The surface under study is a broad patch of loops and neighboring strands on one protein, partly greasy, partly charged, with exposed backbone that a binder can hydrogen-bond. The target is the ferredoxin subunit of a non-heme iron oxygenase from Planctomycetota, and ferredoxins are electron carriers. The binder is an antibody Fv. Every structure and every binding effect below is a computer's prediction, not a measurement.

Target: MSIRVRLASAHEIPVGTGREFVAGDRIVALFHTADGWHALDGICSHAGGPLAQGRVEDGVVTCPWHGWQYRLETGHHCLNSRIQQSCFTVEVVGDDLFVTID
Starting heavy chain, then light chain: VH: EVKLEESGGGLVQPGGSMKLSCVASRFTSEFPEMNWVRQSPEKGLEWVAQIQIELDHLATHYAESVKGRFTISRDDSKSSVYLQMNNLRAEDTGIYYCTGKLFFNWGQGTLVTVSA VL: DIVMTQAAPSVPVTPGESVSISCRSSKSLLKDVGINMLYWFLQRPGQSPQLLIYRASKRLSGVPDRFSGSGSGTAFTLRISRVEAEDVGVYYCMQSGDEKLTFGAGTKLELK

The two are predicted to dock like this:
């Protein structure tokens, strides 16, 4: 069963940045990139680091704790694609950002 | 929402062995870290063991009180985490919970009683 | 191991009052990006523990806003304003600042 949760106004999140939200029973990292919006599980698979505070470059986020890197488009770890952060669908309706949590 | 269900507890004599199971309603690969936490009247909540997916192996960590006696493992094809408990002692008595990294989800617990 | 201390084993309260529960750690729980690895749980009678606050101050969805967490480094506080009967139970703090997790001994909130 999925739920749809409003996160923020799109104008509150500058391009090149990420922001953490609680949505249902998940922590969501929302990233605003030049090509749009991406939402991943906000808890790094390695040691629980705050992925939303990670550096974003070339479609990749780097966790600030131990440097694990994930592709924003797919959630896959860059060095081992069997490790994957969950991805969530982001919708923009007017200025409102929504995420769908399964 | 994720649901966790522990099983395998019961009565066991000191020195005995027991294996606990925890089944998650979603693939455990979506939960790269899983923990066992136990509770007794004397010590309250006590973290016991953790299993964490790493790039090329599974990392495990244990409380000092159980190191060498307990082994945590996982089987992602069954969405399950296990705790093998050997050489059990009276002080291992308690309710054993499985839980994930952020501790958002806890099972109901399974009671382990170690009594002569 | 990091020792977590909750100095008060119980706190009596009258409904409608505010209360604070303290938690101290033997080492700093503050991480590089300004995040404190400190969690607050409530265990109501007969139930499993329930996470209320993560990373010292972040309230989970569905947790009433009368619950707030504060503090940094080695000293942390859970504040409950306008206590209600449903708030009774044992409150635990927990650290995840290293690989070995530890809990405080708990503080029982009791209605007078």
């Amino acid at each position: 069963m999925s739920i749809r949760v409003r996160l923020a106004s799109a104008h509150e999140i500058p391009v090149g940045t990420g922001r953490e939200f609680v949505a249902g029973d998940r922590i969501v990292a929302l990233f605003h990139t030049a090509d749009g919006w991406h939402a991943l599980d906000g808890i790094c698979s390695h040691a629980g680091g705050p992925l939303a505070q990670g550096r974003v470059e070339d479609g990749v986020v780097t966790c600030p704790w131990h440097g694990w890197q994930y592709r924003l488009e797919t959630g896959h770890h860059c060095l081992n694609s069997r490790i994957q952060q969950s991805c969530f669908t982001v919708e923009v309706v007017g200025d409102d950002l929504f995420v769908t949590i399964d | 929402e994720v649901k966790l269900e522990e099983s395998g507890g019961g009565l066991v004599q000191p020195g005995g062995s027991m294996k606990l199971s925890c089944v998650a309603s979603r693939f455990t690969s979506e939960f790269p870290e899983m923990n066992w936490v136990r509770q007794s009247p004397e010590k309250g909540l006590e973290w016991v063991a953790q299993i964490q997916i790493e790039l090329d192996h599974l990392a495990t960590h244990y409380a000092e009180s159980v190191k060498g006696r307990f082994t945590i493992s996982r089987d992602d094809s069954k969405s399950s985490v296990y705790l093998q408990m050997n050489n059990l002692r009276a002080e291992d008595t308690g309710i054993y919970y499985c839980t994930g990294k952020l501790f958002f989800n806890w099972g109901q617990g399974t009671l382990v009683t170690v009594s002569a | 191991d990091i020792v977590m201390t909750q100095a008060a084993p119980s706190v009596p309260v009258t409904p409608g009052e505010s209360v604070s529960i303290s938690c101290r750690s033997s080492k700093s729980l503050l991480k590089d990006v300004g995040i404190n690895m400190l969690y607050w749980f409530l265990q109501r009678p007969g139930q499993s523990p329930q996470l209320l606050i993560y990373r010292a101050s972040k309230r989970l969805s569905g947790v009433p806003d009368r619950f707030s967490g504060s503090g940094s480094g080695t000293a942390f506080t859970l504040r409950i304003s306008r206590v209600e009967a449903e708030d009774v139970g044992v409150y635990y703090c927990m650290q995840s600042g290293d690989e070995k997790l530890t809990f405080g001994a708990g503080t029982k909130l009791e209605l007078k």

Binder residues carry the prefix H: or L:, target residues are called target residues, and numbering simply counts along each chain shown. In the starting model, the second heavy-chain loop (CDR-H2) lies over target Ser45, His46, Trp68, His77 and Ile83. CDR-H3 covers target Ile27, Ile43 and Ala47. CDR-L1 rests on target Pro50, Gln53, Pro64 and Trp65, while L:Tyr54 and L:Arg55 both reach target Glu20. This design is the first template.

The first mutant carries three edits. H:Glu30→Asp is in CDR-H1, where the glutamate only grazes target Ser86. H:Pro32→Asn is in the same loop, where the proline sits against target Ser45. H:Leu55→Ile is in CDR-H2, where the leucine covers target Trp68 and His77 and its backbone hydrogen-bonds target Asn80. If I had to sum up this trio in a word, it'd be better, as a prediction, and it becomes the template. H:Asp30 now forms a salt bridge with target Arg26 and a hydrogen bond to target Ser86, though it also sits near the like-charged target Asp41. H:Asn32 keeps its place on Ser45, and H:Ile55 adds target Leu79. Nearby, H:Ser29 gains hydrogen bonds to target Gln84 and Ser86. The new salt bridge probably helps, but the three edits can't be separated.

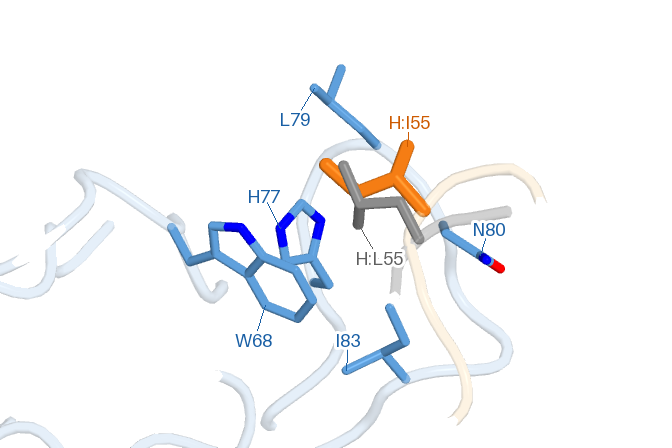
Close-up of H:Leu55→Ile near target Trp68, His77, Leu79, Asn80 and Ile83, with the old side chain gray, the new one orange and the target blue. Here and below, any dashes link polar atoms that lie close in one sampled model; a bond that most other predictions lack is treated as absent in the text.

The next mutant combines H:Asn32→Trp, H:Phe104→Asn and L:Met37→Ile. The asparagine sits on target Ser45, the CDR-H3 phenylalanine on target Ile27, and the CDR-L1 methionine on target Trp65. The mutant is predicted to be far less potent than the template at binding the target, so the template stays. The model gives no placement firm enough to read new contacts from. One plausible cost is the polar asparagine at 104, a poor match for greasy Ile27, but the blame can't be divided.

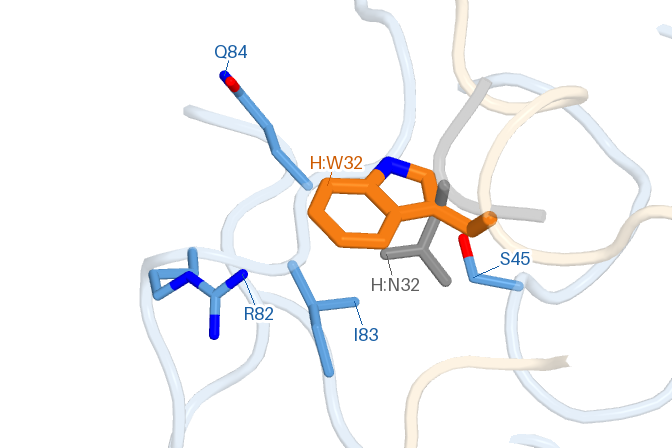
Close-up of H:Asn32→Trp with target Ser45, Arg82, Ile83 and Gln84.

Next come H:Arg26→Met, L:Tyr54→Thr and L:Ser61→Arg. H:Arg26, in CDR-H1, just brushes target Asp102. L:Tyr54, a framework residue beside CDR-L2, hydrogen-bonds target Glu20 and covers target Val22 and Ile27. L:Ser61, in CDR-L2, hydrogen-bonds the backbone of target Gly24 and rests against it. By prediction, this mutant looks like neither a better nor a worse binder than the template, which stays. H:Met26 finds no lasting contact. L:Thr54 keeps only Ile27, while L:Arg61 reaches the backbone of Val22 and holds Gly24 through its own backbone. The longer arginine may offset what the small threonine gives up.

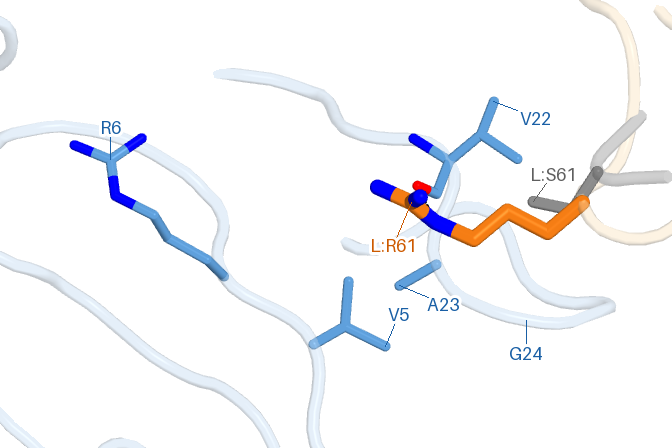
Close-up of L:Ser61→Arg with target Val5, Arg6, Val22, Ala23 and Gly24.

A light-chain trio follows: L:Asp32→Asn, L:Ile35→Leu and L:Tyr54→Lys. The CDR-L1 aspartate only skims target Trp65, and the isoleucine nearby packs against target Pro50 and Trp65. The tyrosine again bonds Glu20 and covers Val22 and Ile27. If I had to sum up the trio in a word, it'd be worse, and by a large predicted margin, so the template holds. The model is too unsure of the complex to show replacement contacts. Lysine could in principle attract Glu20, but it lacks tyrosine's aromatic ring for Val22 and Ile27, which may be part of the loss.

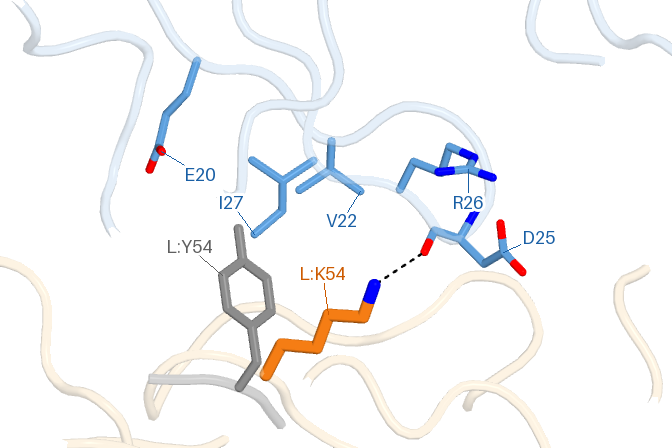
Close-up of L:Tyr54→Lys with target Glu20, Val22, Asp25, Arg26 and Ile27.

Two edits come next, H:Asp56→Gly and L:Ile35→Tyr. H:Asp56, in CDR-H2, has no lasting contact with the target; L:Ile35 touches Pro50 and Trp65 as before. The pair may well render the binder less potent than the template, according to the prediction, and it is not kept. No new contacts can be read reliably. Tyrosine is much bulkier than isoleucine and may not fit between Pro50 and Trp65, though the glycine edit could contribute too.

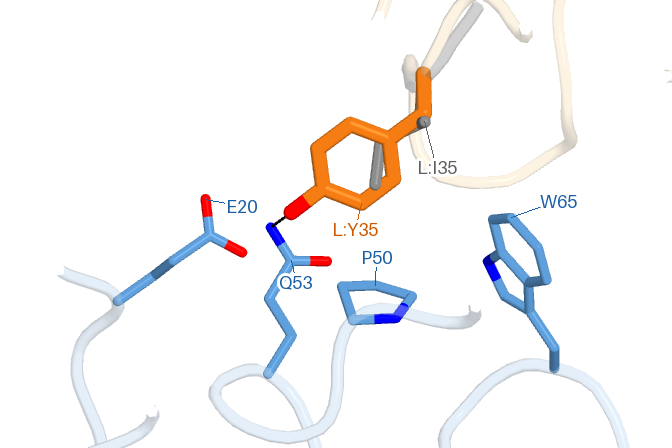
Close-up of L:Ile35→Tyr with target Glu20, Pro50, Gln53 and Trp65.

Now a single edit, H:Ile53→Leu. This CDR-H2 isoleucine packs against target Arg82 and Ile83. The H:Ile53→Leu mutant looks like a far worse binder than the template, as predicted, and the template stands. With one edit, the effect belongs to this position in this template. Leucine is as greasy as isoleucine and the same size, so only the shape differs; with no dependable pose, the contacts don't explain the drop.

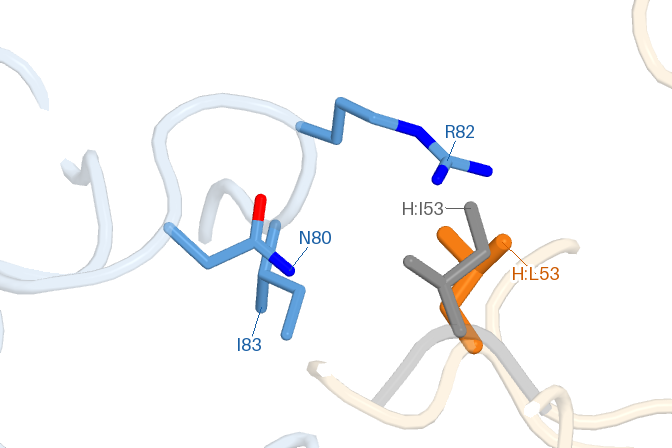
Close-up of H:Ile53→Leu with target Asn80, Arg82 and Ile83.

The next mutant holds L:Lys31→Leu and L:Ser61→Asn. The CDR-L1 lysine lies along target Trp65, and the serine hydrogen-bonds the backbone of Gly24. If I had to sum up the pair in a word, it'd be worse, on the model's estimate, and the template is unchanged. The new side chains have no trustworthy placement. Asparagine can still hydrogen-bond but is larger than serine, which may crowd the spot at Gly24; the leucine's share is unknown.

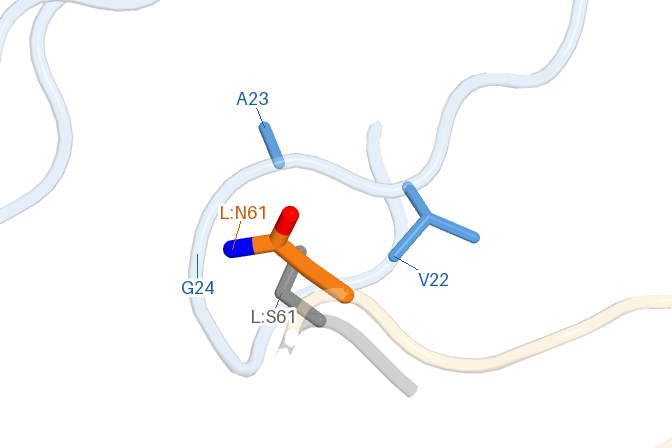
Close-up of L:Ser61→Asn with target Val22, Ala23 and Gly24.

Position 53 returns with H:Ile53→Pro, joined by L:Met37→Val. The isoleucine touches Arg82 and Ile83; the methionine packs against Trp65. Together they may render the binder far less potent than the template, the prediction says, and neither is carried forward. Again the model offers no reliable contacts. Proline stiffens the backbone and could disturb the CDR-H2 loop, while valine offers Trp65 less side chain than methionine.

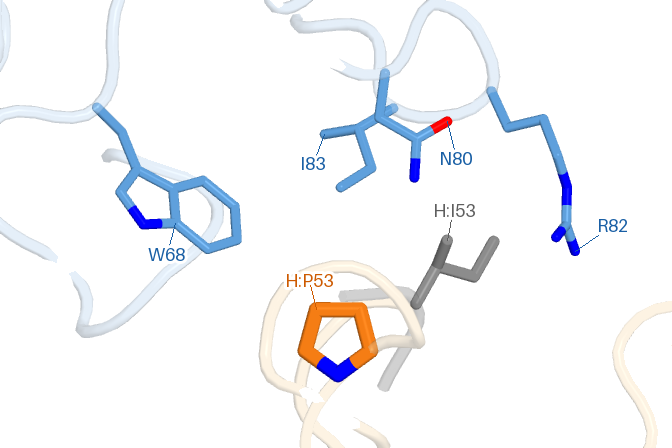
Close-up of H:Ile53→Pro with target Trp68, Asn80, Arg82 and Ile83.

Three edits follow: H:Ile55→Leu, H:Leu102→Tyr and L:Tyr54→Trp. The isoleucine covers Trp68, His77 and Leu79, with its backbone bonded to Asn80. The CDR-H3 leucine sits on Ile43, and the tyrosine keeps its contacts with Glu20, Val22 and Ile27. This mutant looks like a far worse binder than the template in the prediction, so the template stays. No pose is firm enough to interpret. Two of the edits enlarge an aromatic or greasy contact, so crowding is a fair guess, but only a guess.

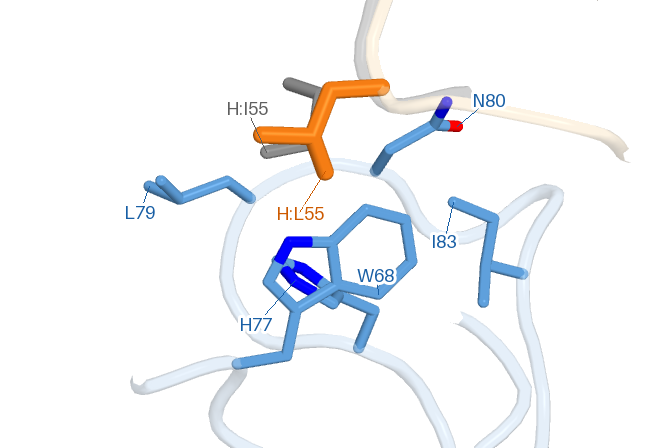
Close-up of H:Ile55→Leu with target Trp68, His77, Leu79, Asn80 and Ile83.

The same H:Ile55→Leu appears again, now with H:Asp30→Glu and H:Lys101→Gly. The aspartate bridges to Arg26 and hydrogen-bonds Ser86. The CDR-H3 lysine forms a salt bridge with Asp41, hydrogen-bonds the backbone of Ile43 and packs on that residue. If I had to sum up this mutant in a word, it'd be worse, with a large predicted drop, and the template remains. The new contacts are unreadable. Glycine has no side chain with which to replace lysine's charge beside Asp41, a likely cost, though the other two edits may share it.

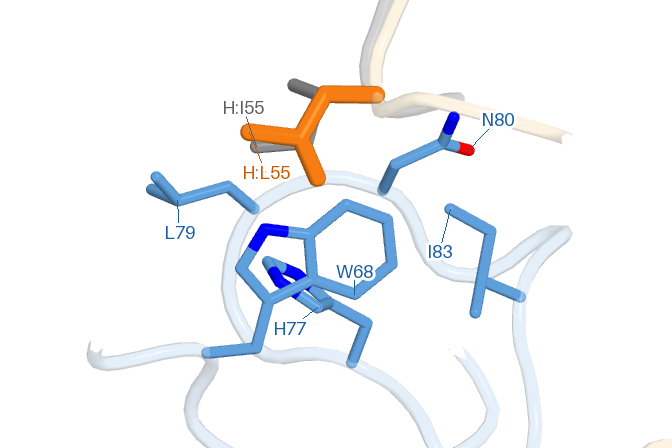
Close-up of H:Ile55→Leu, in the mutant that also edits H:30 and H:101, with target Trp68, His77, Leu79, Asn80 and Ile83.

Next come H:Phe104→Ile, L:Val33→Leu and L:Leu60→Phe. The phenylalanine packs on Ile27, the CDR-L1 valine on Gln53, and the CDR-L2 leucine merely grazes Val22. The trio may render the binder far more potent than the template, by prediction, and it becomes the new template. H:Ile104 only lightly meets Asp25, but L:Leu33 reaches both Gln53 and Pro64, and L:Phe60 spreads over Val22, Asp25 and Ile27. H:Ser29 picks up Asp41, while H:Asp30 loses its bridge to Arg26. The larger greasy light-chain side chains probably bury more surface, but no single edit can claim the gain.

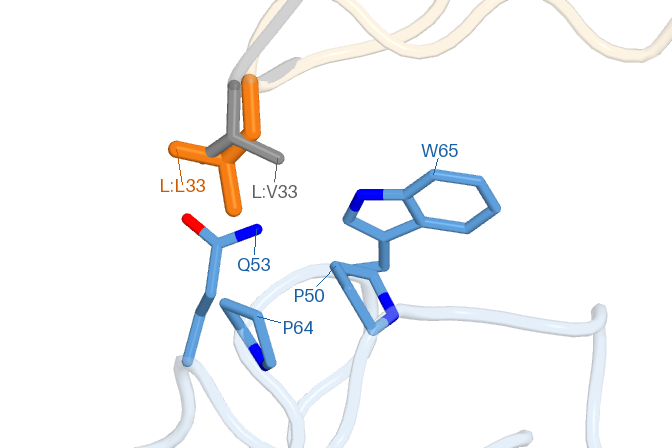
Close-up of L:Val33→Leu with target Pro50, Gln53, Pro64 and Trp65.

On this template, the next mutant carries H:Ile104→Arg, L:Leu33→Thr and L:Arg55→Leu. The isoleucine has its light touch on Asp25 and the leucine its cover of Gln53 and Pro64. L:Arg55, in CDR-L2, bridges to Glu20, hydrogen-bonds the backbone of Gly48 and packs on Pro50. The mutant looks like a far worse binder than the template, as modelled, and is dropped. Its pose is too uncertain to list contacts. Leucine cannot form a salt bridge with Glu20, which is a likely loss, alongside whatever the other edits cost.

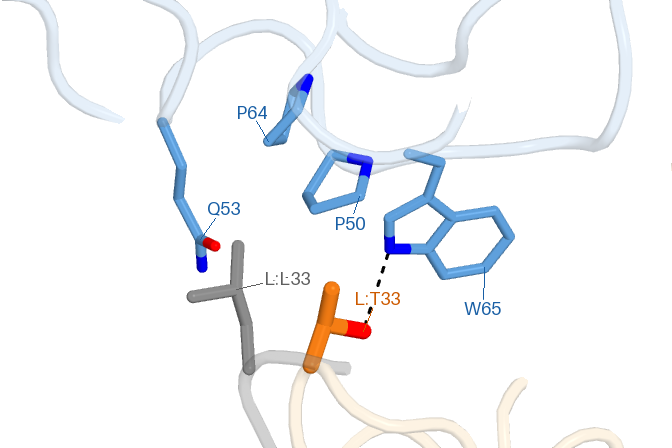
Close-up of L:Leu33→Thr with target Pro50, Gln53, Pro64 and Trp65.

Three heavy-chain edits follow: H:Ser29→Arg, H:Gln52→Pro and H:Ile104→Leu. H:Ser29 hydrogen-bonds Asp41 and Ser86 and also touches Gln85. H:Gln52, in CDR-H2, hydrogen-bonds the backbones of Ser45 and His46, and H:Ile104 still grazes Asp25. If I had to sum up the three in a word, it'd be worse, by a wide predicted margin, so the template stays. Here the pose is readable. H:Arg29 shifts to Gln84 and Ser86 and loses Asp41, H:Pro52 has no lasting contact, and H:Leu104 packs on Ile27. H:Asp30 regains its bridge to Arg26, yet that doesn't rescue the mutant. Proline's side chain cannot hydrogen-bond, which probably accounts for part of the loss.

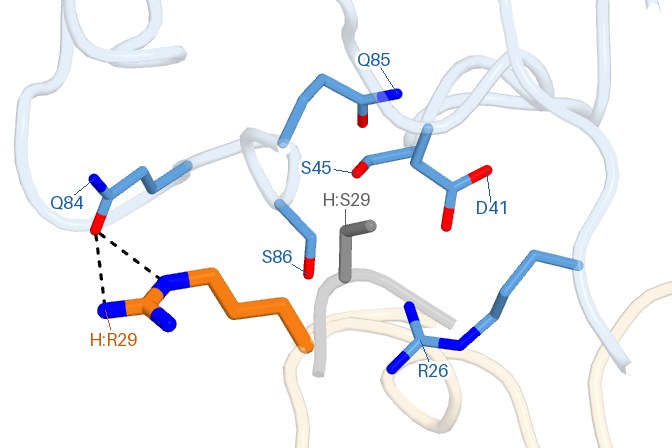
Close-up of H:Ser29→Arg with target Arg26, Asp41, Ser45, Gln84, Gln85 and Ser86.

The next mutant has H:Leu102→Val, L:Leu33→Phe and L:Ser61→Lys. The first leucine packs on Ile27 and Ile43, the second on Gln53 and Pro64, and the serine hydrogen-bonds the backbone of Gly24. The set may render the binder less potent than the template, on prediction, and the template is kept. H:Val102 holds only Ile43, L:Phe33 keeps both its partners, and L:Lys61 touches Gly24 without the hydrogen bond. L:Phe60 also lets go of Ile27. That lost polar contact at Gly24 may matter, but the edits come as a package.

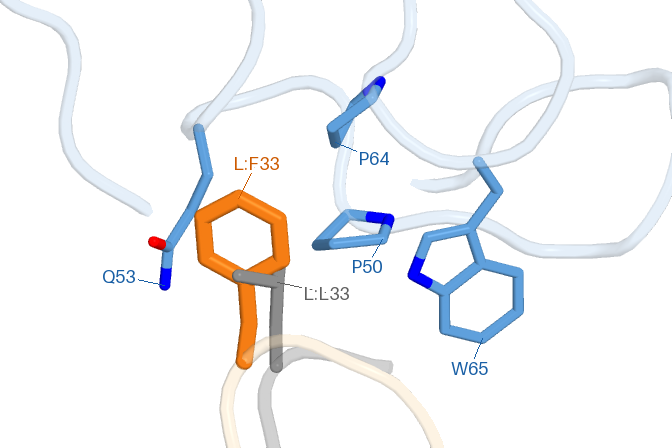
Close-up of L:Leu33→Phe with target Pro50, Gln53, Pro64 and Trp65.

H:Ile53→Leu now returns alone, on a template that has since gained H:Ile104, L:Leu33 and L:Phe60. The isoleucine again packs against Arg82 and Ile83. This time the mutant looks like a better binder than the template, by prediction, and it takes over as template. H:Leu53 keeps Ile83 but gives up Arg82, while H:Glu54 now packs on Trp68 and H:Lys101 on Ile43. The same edit fared far worse earlier, so its value seems to depend on the surrounding residues; the contacts don't show why.

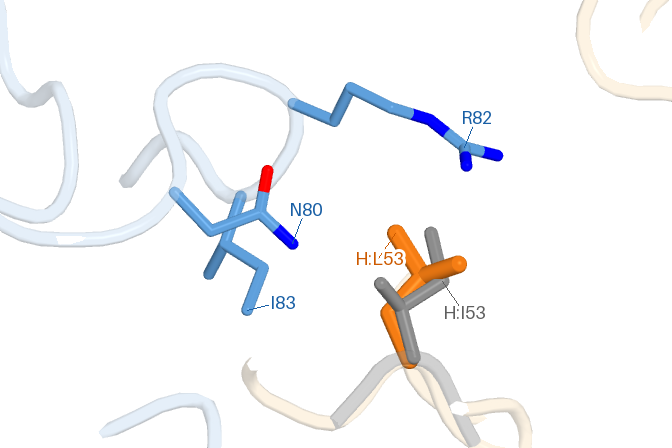
Close-up of H:Ile53→Leu, on the later template, with target Asn80, Arg82 and Ile83.

Two edits come next, H:Gln52→Arg and H:Leu102→Ala. The glutamine hydrogen-bonds the backbones of Ser45 and His46; the leucine packs on Ile27 and Ile43. If I had to sum up the pair in a word, it'd be better, as far as the model can tell, and it becomes the template. H:Arg52 keeps the bond to His46's backbone and packs on that residue, while H:Ala102 only skims Ile43. H:Lys101 now bridges to Asp41 and hydrogen-bonds Ser45 and the backbone of Ile43. The small alanine may leave the lysine more room, though the arginine could equally be responsible for the gain.

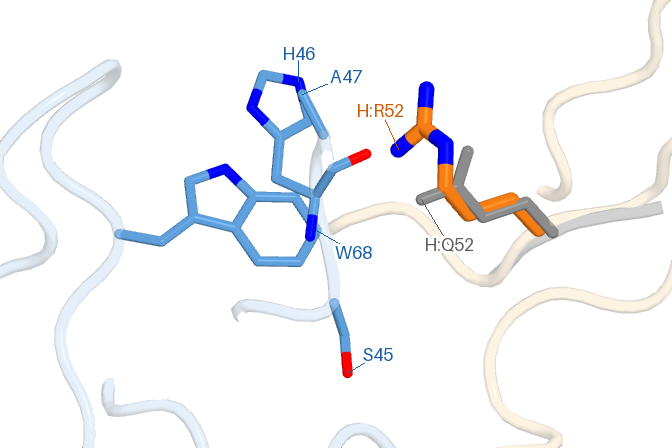
Close-up of H:Gln52→Arg with target Ser45, His46, Ala47 and Trp68.

A single light-chain edit follows, L:Asp32→Trp. The aspartate meets Trp65 through a hydrogen bond from its own backbone. The edit is predicted to leave the binder about as potent as the template, and it is not carried forward. L:Trp32 keeps that backbone bond and adds packing on Trp65 and His66. Since the backbone makes the shared contact, the side chain may matter little here; the added aromatic surface brings no predicted gain.

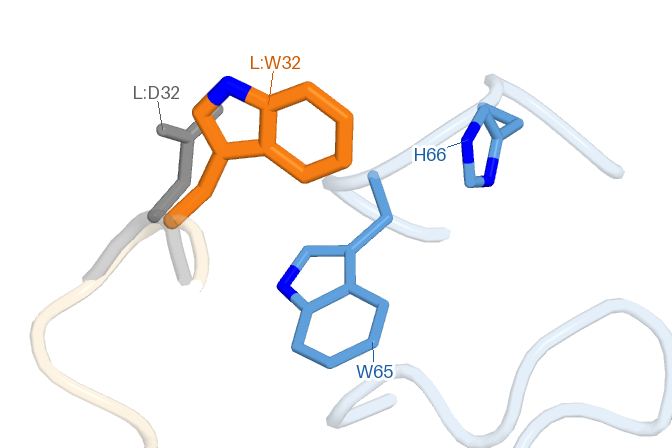
Close-up of L:Asp32→Trp with target Trp65 and His66.

The last mutant tests H:Asn32→Tyr alone. The asparagine hydrogen-bonds Ser45, packs on it, and hydrogen-bonds the backbone of Gln84. The H:Asn32→Tyr mutant looks like a far worse binder than the template, in prediction, so the template stays. H:Tyr32 still reaches Gln84's backbone and packs on Ser45 and Gln84, but the hydrogen bond to Ser45 is gone. Around it, H:Ser29 loses its bond to Arg26 and H:Arg52 its packing on His46. The bulkier ring probably disturbs these neighbors.

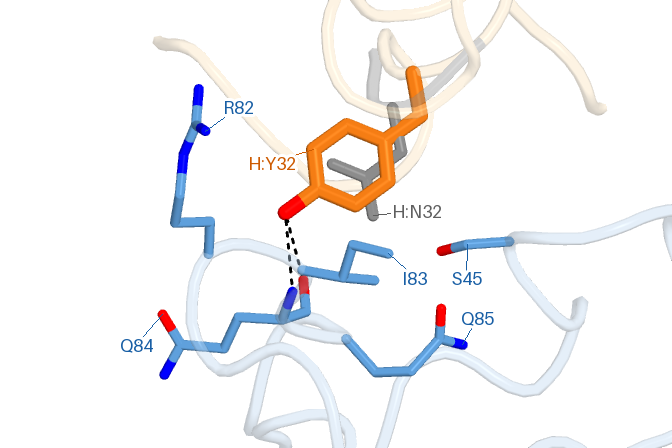
Close-up of H:Asn32→Tyr with target Ser45, Arg82, Ile83, Gln84 and Gln85.

The overall best is therefore the template made by H:Gln52→Arg and H:Leu102→Ala, predicted to be far better than the starting design. Beyond those two, it carries H:Asp30, H:Asn32, H:Leu53, H:Ile55, H:Ile104, L:Leu33 and L:Phe60.

Final heavy chain, then light chain: VH: EVKLEESGGGLVQPGGSMKLSCVASRFTSDFNEMNWVRQSPEKGLEWVAQIRLEIDHLATHYAESVKGRFTISRDDSKSSVYLQMNNLRAEDTGIYYCTGKAFINWGQGTLVTVSA VL: DIVMTQAAPSVPVTPGESVSISCRSSKSLLKDLGINMLYWFLQRPGQSPQLLIYRASKRFSGVPDRFSGSGSGTAFTLRISRVEAEDVGVYYCMQSGDEKLTFGAGTKLELK

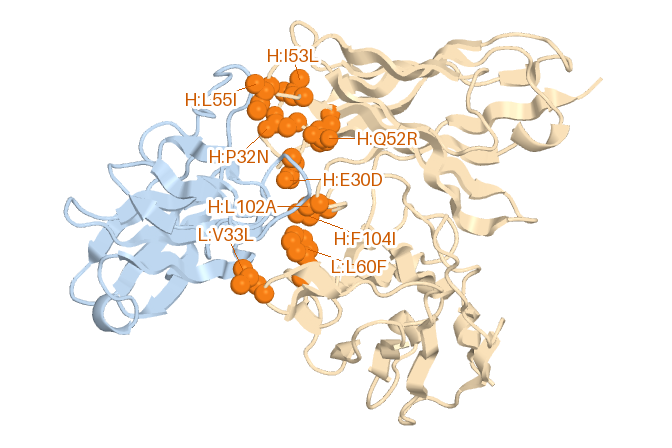
The whole final complex, target pale blue and binder pale orange, with the side chains that differ from the start shown as orange spheres.

What does this target want from a binder? The predictions favor a small polar residue at H:32, beside Ser45 and Gln84. Tyrosine alone is far worse there, and tryptophan fails in company. H:Ser29, also small and polar, serves Asp41 and Ser86. At H:52 they favor a side chain that can hydrogen-bond the backbone of His46, and proline can't.

Greasy contacts carry much of the rest. H:55 appears to prefer isoleucine over leucine against Trp68, His77 and Leu79, though always in mixed mutants. H:53 suits leucine only in the later template. H:104 seems to suit isoleucine near Asp25 and Ile27, and the mutants with asparagine, arginine or leucine there all do far worse. On the light chain, L:33 favors leucine against Gln53 and Pro64, and L:60 phenylalanine over Val22 and Ile27, again with shared credit. L:Ile35 and L:Met37 are best left alone beside Trp65, on the present evidence.

Charge is worth keeping where it has a partner: H:Lys101 with Asp41, and L:Arg55 with Glu20. The bridge from H:Asp30 to Arg26 looks dispensable, since the large gain came without it. L:Tyr54 is best kept, although threonine was tolerated in one mixture. L:61 favors serine; arginine breaks even in company, while asparagine and lysine sit in worse mutants. The main things to avoid are bulk at H:32, lost hydrogen bonds near His46, and the assumption that an edit's value stays fixed as the residues around it change.